Variants of a minibinder against an ErfK/YbiS/YcfS/YnhG family protein

The starting design was a helical minibinder of 82 residues, modelled against an ErfK/YbiS/YcfS/YnhG family protein from Bacillota. All structures and outcomes here were computed, and none was measured.

Target sequence: MTRIEINRLMKKLTFYHQGQYYKTYPIAIGKPDTPTPLGEFSVYEKNPRPHQMLGTRWMAFTYQRHGIHGTFNPWTIGTAATAGCVRMYNEDVEELFPLTPIGTPVIIFEKEEKVKIPEHIGKEVYQVRPGDTVETIARRFRITPEQLIHFNKIKFPKYLHPGKLLVIPKFE

Starting binder sequence: DARARRIFEQALPEFERLRRGLRSYPEVAAIYADLVDFTRRVLASGDFSAEKFAEFTGFFDRLAAVGFTEQAVDSGAFKLDQ

In silico complex, binder last:
């Protein structure tokens, strides 16, 4: 029921809690010469206070000691930058950690996820306001967060700065 | 950028702890000392430019070059001093 799915191609971690979609997080994955392994694994060890290089939380999923962990270098999130581990923003792994008991399946695969952006007739420019999130803006304009992120090539969705200009695709 | 400032502010005490805790590994500790100094200068100047972020990332490349990697740390290779 509860499980972690990692799309290595899209560099995203999707969490399902009690069988239901919970959230999708941006991640860093292994460099091409030290890849994050594909396959089915389980969380078998958790450390709430790991070595500080590993950020704020650590969850191991291979016997070669690949893990899901935080970072104090968040600018690499969304890239293939690690020695094989899965790197997350500290606040994201802190949210995930208490929800993932030992034994939680970790499924790592590659699949191209095409954002369904219908052909649109026009578009609108919106300036981000204080308190806005990708989710609240997407809801306001009746599009998905994924559509908003993809169309604007948003690299750091959790750090959406007030004043940034977003293009809102208009759909019939 | 307040978000960038917060990232560096949260990271600075951790870099200081790593510098002290890794004093038995002089090459690693020296890189963290440089990283502490860099982070303090960025916070003092307020310069959060792309060039500063590139310099910041370069310190982690230096750490990897001396063998200080996530897997090495997790396998117990670099123990923190008590």
């Amino acid at each position: 029921m509860t499980r972690i799915e990692i799309n290595r191609l899209m560099k995203k971690l999707t969490f399902y809690h009690q069988g239901q979609y919970y959230k999708t997080y941006p991640i860093a994955i292994g460099k091409p010469d030290t890849p994050t392994p594909l396959g089915e694994f389980s969380v078998y060890e958790k450390n709430p206070r790991p070595h500080q290089m590993l950020g704020t939380r650590w969850m191991a999923f291979t016997y070669q000691r690949h893990g899901i962990h935080g970072t104090f270098n968040p600018w690499t999130i969304g890239t293939a930058a690690t020695a094989g581990c899965v790197r997350m923003y500290n606040e994201d792994v802190e949210e995930l950690f208490p929800l993932t008991p030992i034994g939680t399946p970790v499924i790592i695969f590659e699949k191209e996820e095409k954002v369904k952006i219908p052909e649109h007739i026009g578009k609108e420019v919106y300036q981000v306001r204080p308190g806005d999130t990708v989710e609240t803006i997407a809801r306001r304009f009746r599009i998905t967060p994924e559509q908003l992120i993809h169309f604007n090539k948003i690299k750091f969705p959790k750090y959406l700065h007030p004043g940034k200009l977003l293009v809102i695709p208009k759909f019939e | 950028d307040a978000r960038a400032r917060r990232i560096f502010e949260q990271a600075l005490p951790e870099f200081e702890r790593l510098r002290r805790g890794l004093r038995s590994y002089p090459e690693v500790a020296a890189i963290y000392a440089d990283l502490v100094d860099f982070t303090r200068r960025v916070l003092a100047s307020g310069d959060f430019s792309a060039e500063k972020f590139a310099e910041f990332t370069g310190f982690f490349d230096r750490l990897a070059a001396v063998g200080f990697t996530e897997q090495a740390v997790d396998s117990g290779a670099f123990k923190l001093d008590q």

Binder helices 1 and 3 lay against the target stretch from F72 to W75, with helix 1 also reaching target Q52 and Y159. Helix 4 and its flanking loops covered target H51, M53 and L54. On that helix, binder E70 and D74 formed salt bridges with target R87 and R65, respectively. Every mutation below was made in the binder, and each mutant was compared with the template, the best design up to that point.

The first mutant was F53W+T69E. F53, in helix 3, had rested on target W75, while loop residue T69 had only grazed target M53. By the model, this mutant was less likely to bind. It had no reliable placement on the target, so the cause was unclear. A bulkier ring beside W75 or a new charge near M53 could have been responsible.

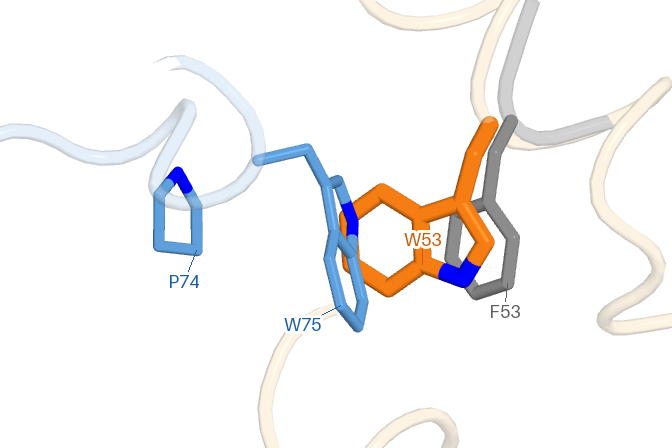
F53W overlaid on the template's pose near target P74 and W75, with the old side chain gray, the new one orange and target residues blue. Here and below, any dashes link polar atoms that lie close in one sampled model; a bond that most other predictions lack is treated as absent in the text.

R6W+A11I changed two helix 1 residues that had made glancing contact with target Y159 and F72, respectively. The result was expected to be a weaker binder. No dependable pose emerged, and the larger hydrophobic groups may have fitted poorly at these margins.

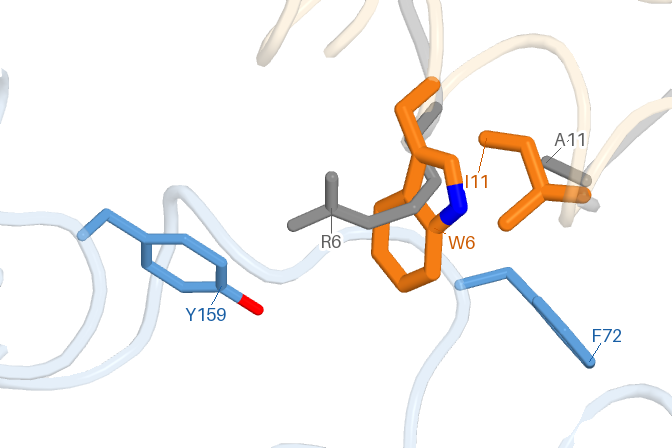
R6W and A11I on the template's pose, with target F72 and Y159.

In I7M+R17L, also on helix 1, I7 had sat against target P74 and W75, and R17 against target Q52. The model rated binding less likely and left the pose uncertain. Flexible methionine may have filled the space less well than branched isoleucine, or leucine may have suited the polar Q52 poorly.

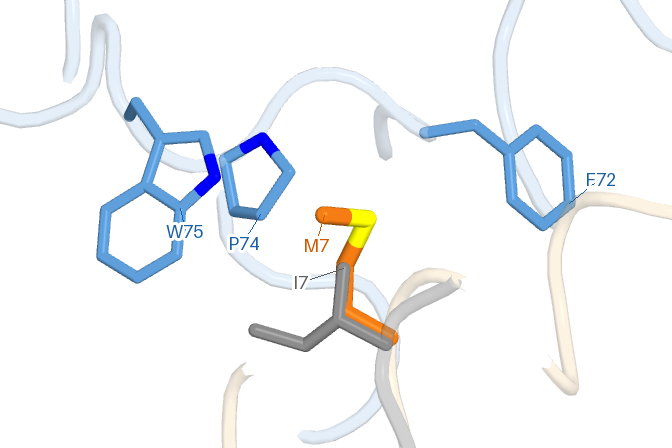
I7M on the template's pose, beside target F72, P74 and W75.

V73P replaced a helix 4 valine that had nestled among target H51, M53 and L54. This mutant was expected to bind more weakly, and it could not be placed with confidence. Proline lacks the backbone NH that helices use for hydrogen bonding, so it probably disturbed the helix as well as the valine's packing.

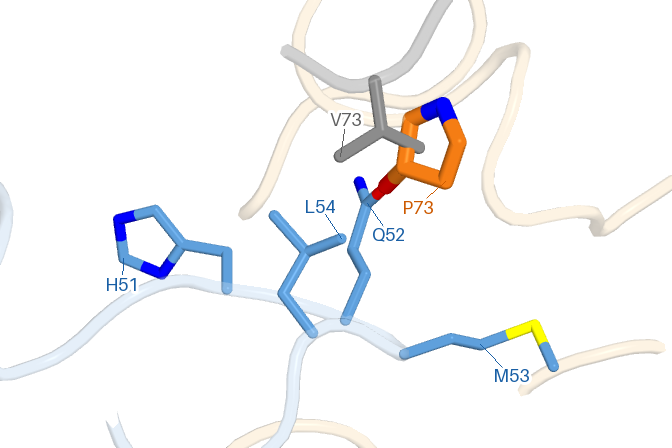
V73P with target H51, Q52, M53 and L54.

A11Y+F53Y put tyrosines where A11 had brushed target F72 and where F53 had met target W75. Binding was less likely, by the model, and no trustworthy contacts could be read. Crowding at position 11 was plausible, as was an awkward setting for the added hydroxyl at 53.

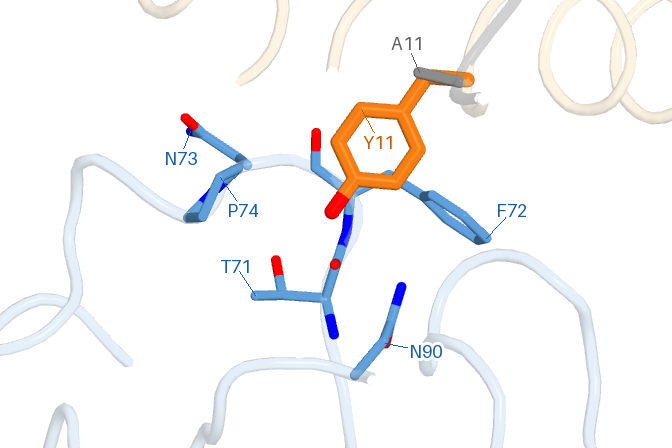
A11Y on the template's pose, near target F72, N73 and P74.

T69V+E70W altered the threonine at the edge of target M53 and the glutamate next to it. E70 had lain against target M53, L54, H69 and C85 while pairing with R87. A weaker binder was expected, with no settled pose. Tryptophan could not keep the salt bridge, which offered a likely reason, although T69V may have contributed.

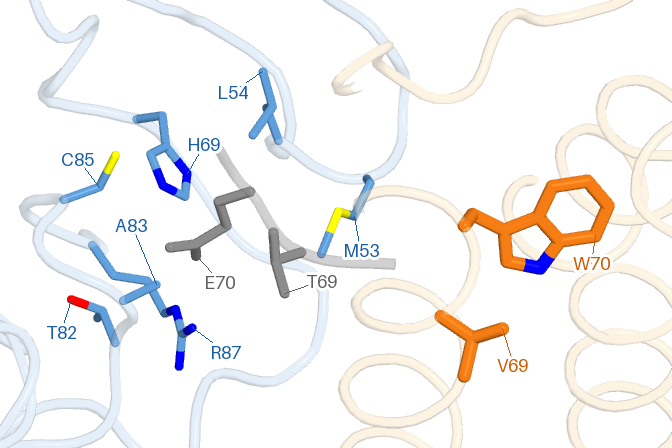
T69V and E70W on the template's pose, among target M53, L54, H69, C85 and R87.

R3A+R17E replaced two helix 1 arginines. R3 had touched target Y159 and H161 and hydrogen bonded to the Y159 backbone, while R17 had leaned on target Q52. The model found this mutant less likely to bind and gave it no reliable position. Either the loss of the long R3 side chain or the charge reversal at 17 could have accounted for that.

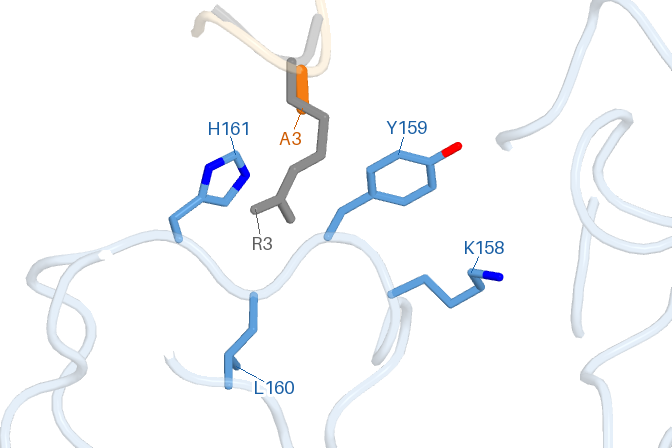
R3A on the template's pose, beside target K158, Y159, L160 and H161.

I7W+A11F introduced aromatic rings where I7 had contacted target P74 and W75 and where A11 had skimmed target F72. It was expected to be a weaker binder. Its pose was unresolved, but two large rings one helical turn apart might have held helix 1 away from the target.

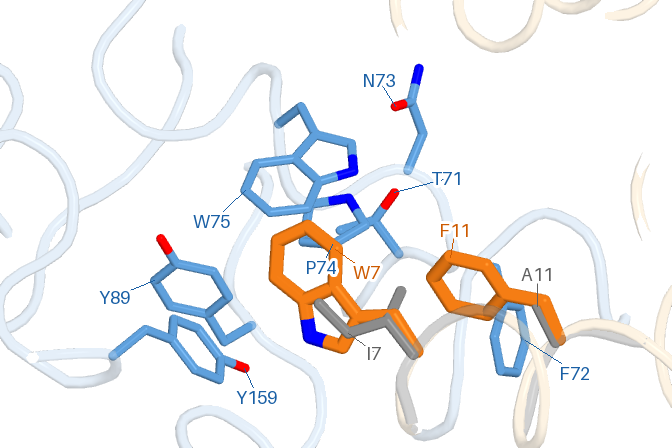
I7W and A11F on the template's pose, facing target F72, P74, W75 and Y89.

In T57S+E70Y, helix 3 residue T57 had just reached target N73, and E70 had held the salt bridge to target R87. The mutant was less likely to bind, by the model, and lacked a convincing pose. Tyrosine, like tryptophan, removed the charge at 70 and added bulk, though its effect could not be separated from that of T57S.

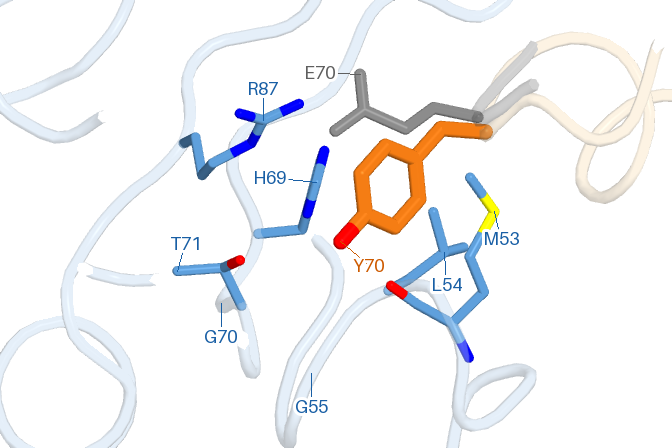
E70Y on the template's pose, with target M53, L54, H69 and R87.

F53R+F68Y changed two phenylalanines, F53 against target W75 and loop residue F68 against target H51 and M53. This mutant was expected to be a far stronger binder and became the template. R53 and Y68 kept those same partners, while binder R17 lost its packing against target Q52 and binder Q71 its hydrogen bond to the target Q64 backbone. The contacts alone did not explain the gain. Arginine may have made a cation–π interaction with W75, and tyrosine may have suited the partly polar surface at H51, but neither mutation was tested alone.

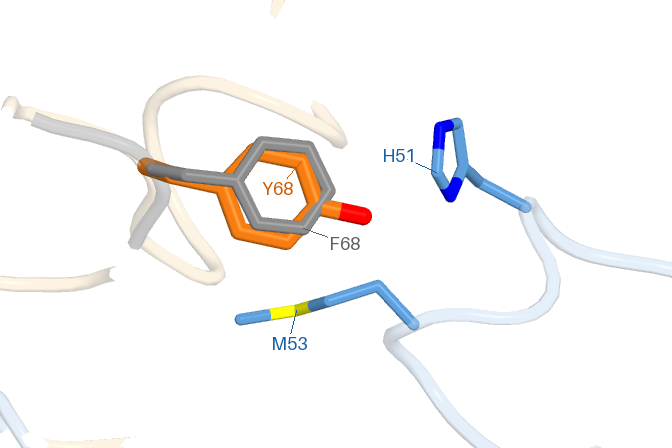
F68Y beside target H51 and M53.

E14V was made on this new template, at a helix 1 glutamate that had rested against target F72. The model judged it more likely to bind, and it was carried forward. V14 touched both F72 and Q52 of the target. A compact nonpolar side chain probably suited the phenyl ring better than a charged one had.

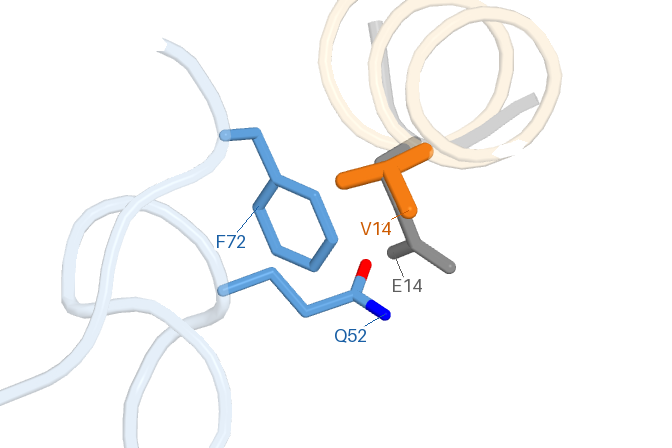
E14V with target Q52 and F72.

L18Y+E70R replaced a helix 1 leucine that had contacted target Q52, together with the glutamate paired with target R87. A far weaker binder was expected, and no credible pose was found. Arginine at 70 would have faced a like charge in R87, a likely source of repulsion, although the larger residue at 18 may also have mattered.

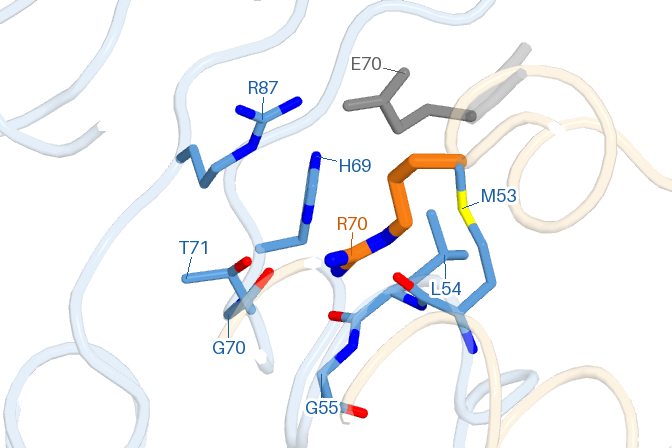
E70R on the template's pose, near target M53, L54, H69 and R87.

Next came T57D+Y68F. In the template, T57 hydrogen bonded to target N73, and Y68 lay on target H51 and M53. By the model, the mutant was far less likely to bind. Both new residues kept those contacts, but binder Q71 lost its contact with target R65 and its hydrogen bond to the target A83 backbone. Binder D74 also lost a hydrogen bond to target W58. The added charge at 57 or the missing hydroxyl at 68 may have changed how helix 4 sat.

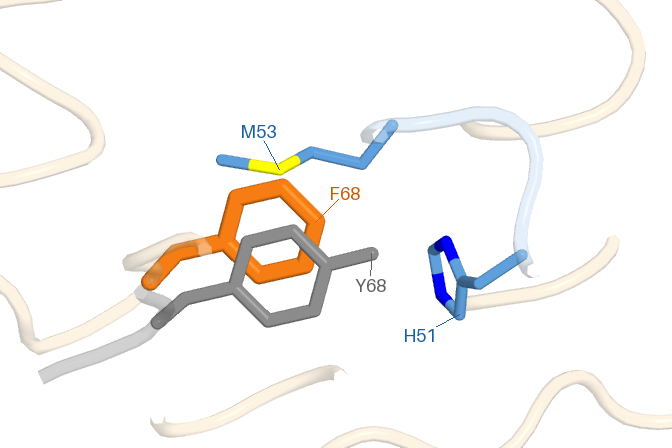
Y68F beside target H51 and M53.

D74A+L80P changed helix 4 and the loop after it. In the template, D74 touched and hydrogen bonded to target W58 but sat close to the like charge of target E45, while L80 rested on target H51. The mutant was expected to be a stronger binder and became the template. A74 still touched W58 and made a backbone hydrogen bond to target R65, and P80 stayed on H51. Binder Q71 regained its bond to the target Q64 backbone and gave up its contacts with target R65 and A83. Relief of repulsion from E45 was a plausible reason, as was stiffening of the loop by proline.

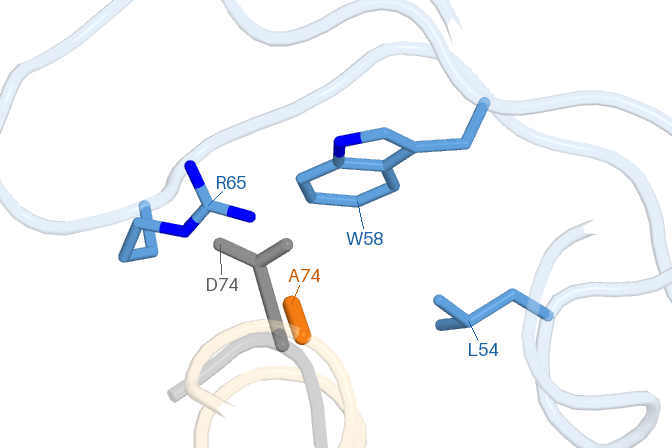
D74A with target L54, W58 and R65.

In R17M+F78N, R17 had been only lightly in touch with target Q52, and loop residue F78 had hydrogen bonded through its backbone to target H51. The model made binding far less likely. M17 remained marginal, and N78 held no stable contact. Binder P80 left target H51 and binder E70 lost a hydrogen bond to target H69. New contacts from binder Y68 to target H51 and from binder A74 to target L54 did not compensate. The phenylalanine may have helped position the loop, though an effect of R17M was not excluded.

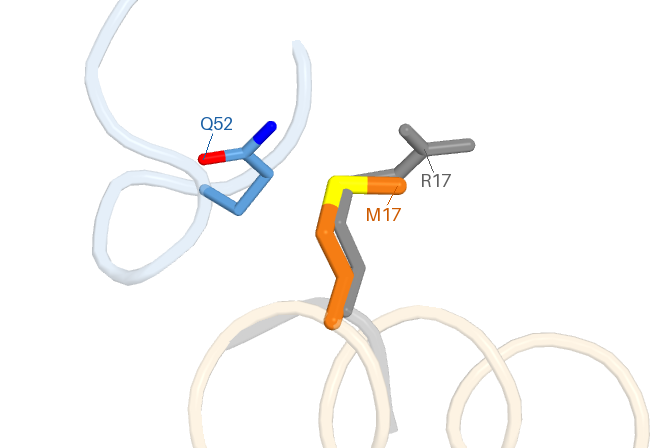
R17M beside target Q52.

V14N+R53Y replaced the valine that touched target Q52 and F72 and the arginine that lay on target W75. This mutant was expected to be a far weaker binder. N14 kept F72 but lost Q52, and Y53 still met W75. A polar amide may have suited F72 poorly, as glutamate apparently had, and tyrosine would have lacked any cation–π attraction to W75.

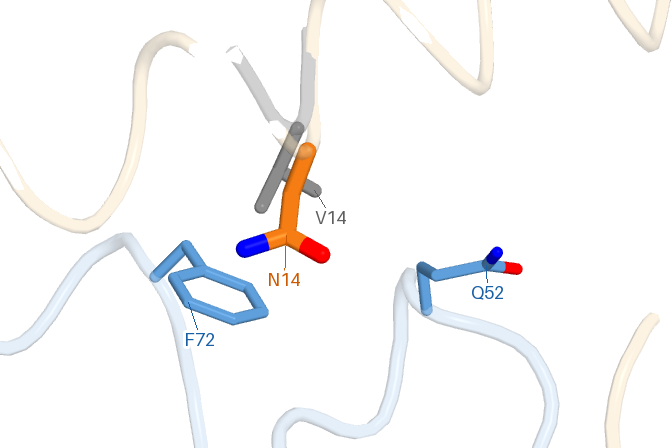
V14N with target Q52 and F72.

The best design overall carried E14V+F53R+F68Y+D74A+L80P. Its interface was predicted with confidence, and it was expected to be a far stronger binder than the start.

Final binder sequence: DARARRIFEQALPVFERLRRGLRSYPEVAAIYADLVDFTRRVLASGDFSAEKRAEFTGFFDRLAAVGYTEQAVASGAFKPDQ

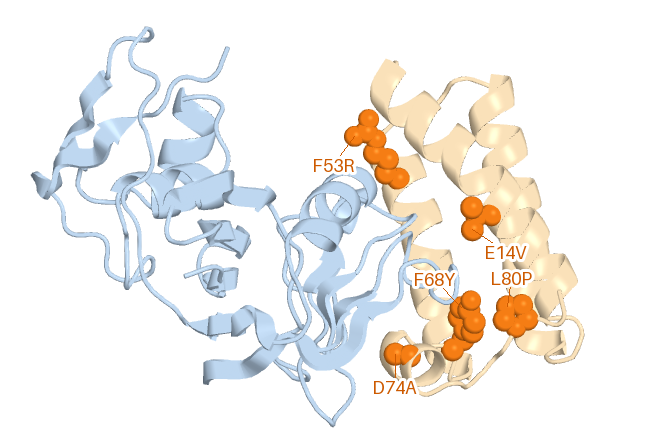
The whole final complex, with the target pale blue, the binder pale orange and the side chains that differ from the start as orange spheres.

Against the target stretch from F72 to W75, the predictions favored compact nonpolar side chains at binder I7, A11 and V14, flanked by F8 and F15. On helix 3 they favored R53 against target W75, with F56, T57 and F60 around target N73. Among the retained mutations only E14V was tested alone, so the support for the others came from pairs.

Around target H51, M53 and L54, the predictions favored binder Y68 and V73, and a loop holding F78 and P80 against H51. They also favored glutamate at binder position 70 to pair with target R87, and a small neutral residue at 74 beside target W58. They disfavored proline at 73 and, within paired mutations, aromatic or positive residues at 70, larger side chains at 7 and 11, aromatics at 53, aspartate at 57, and asparagine at 14 or 78.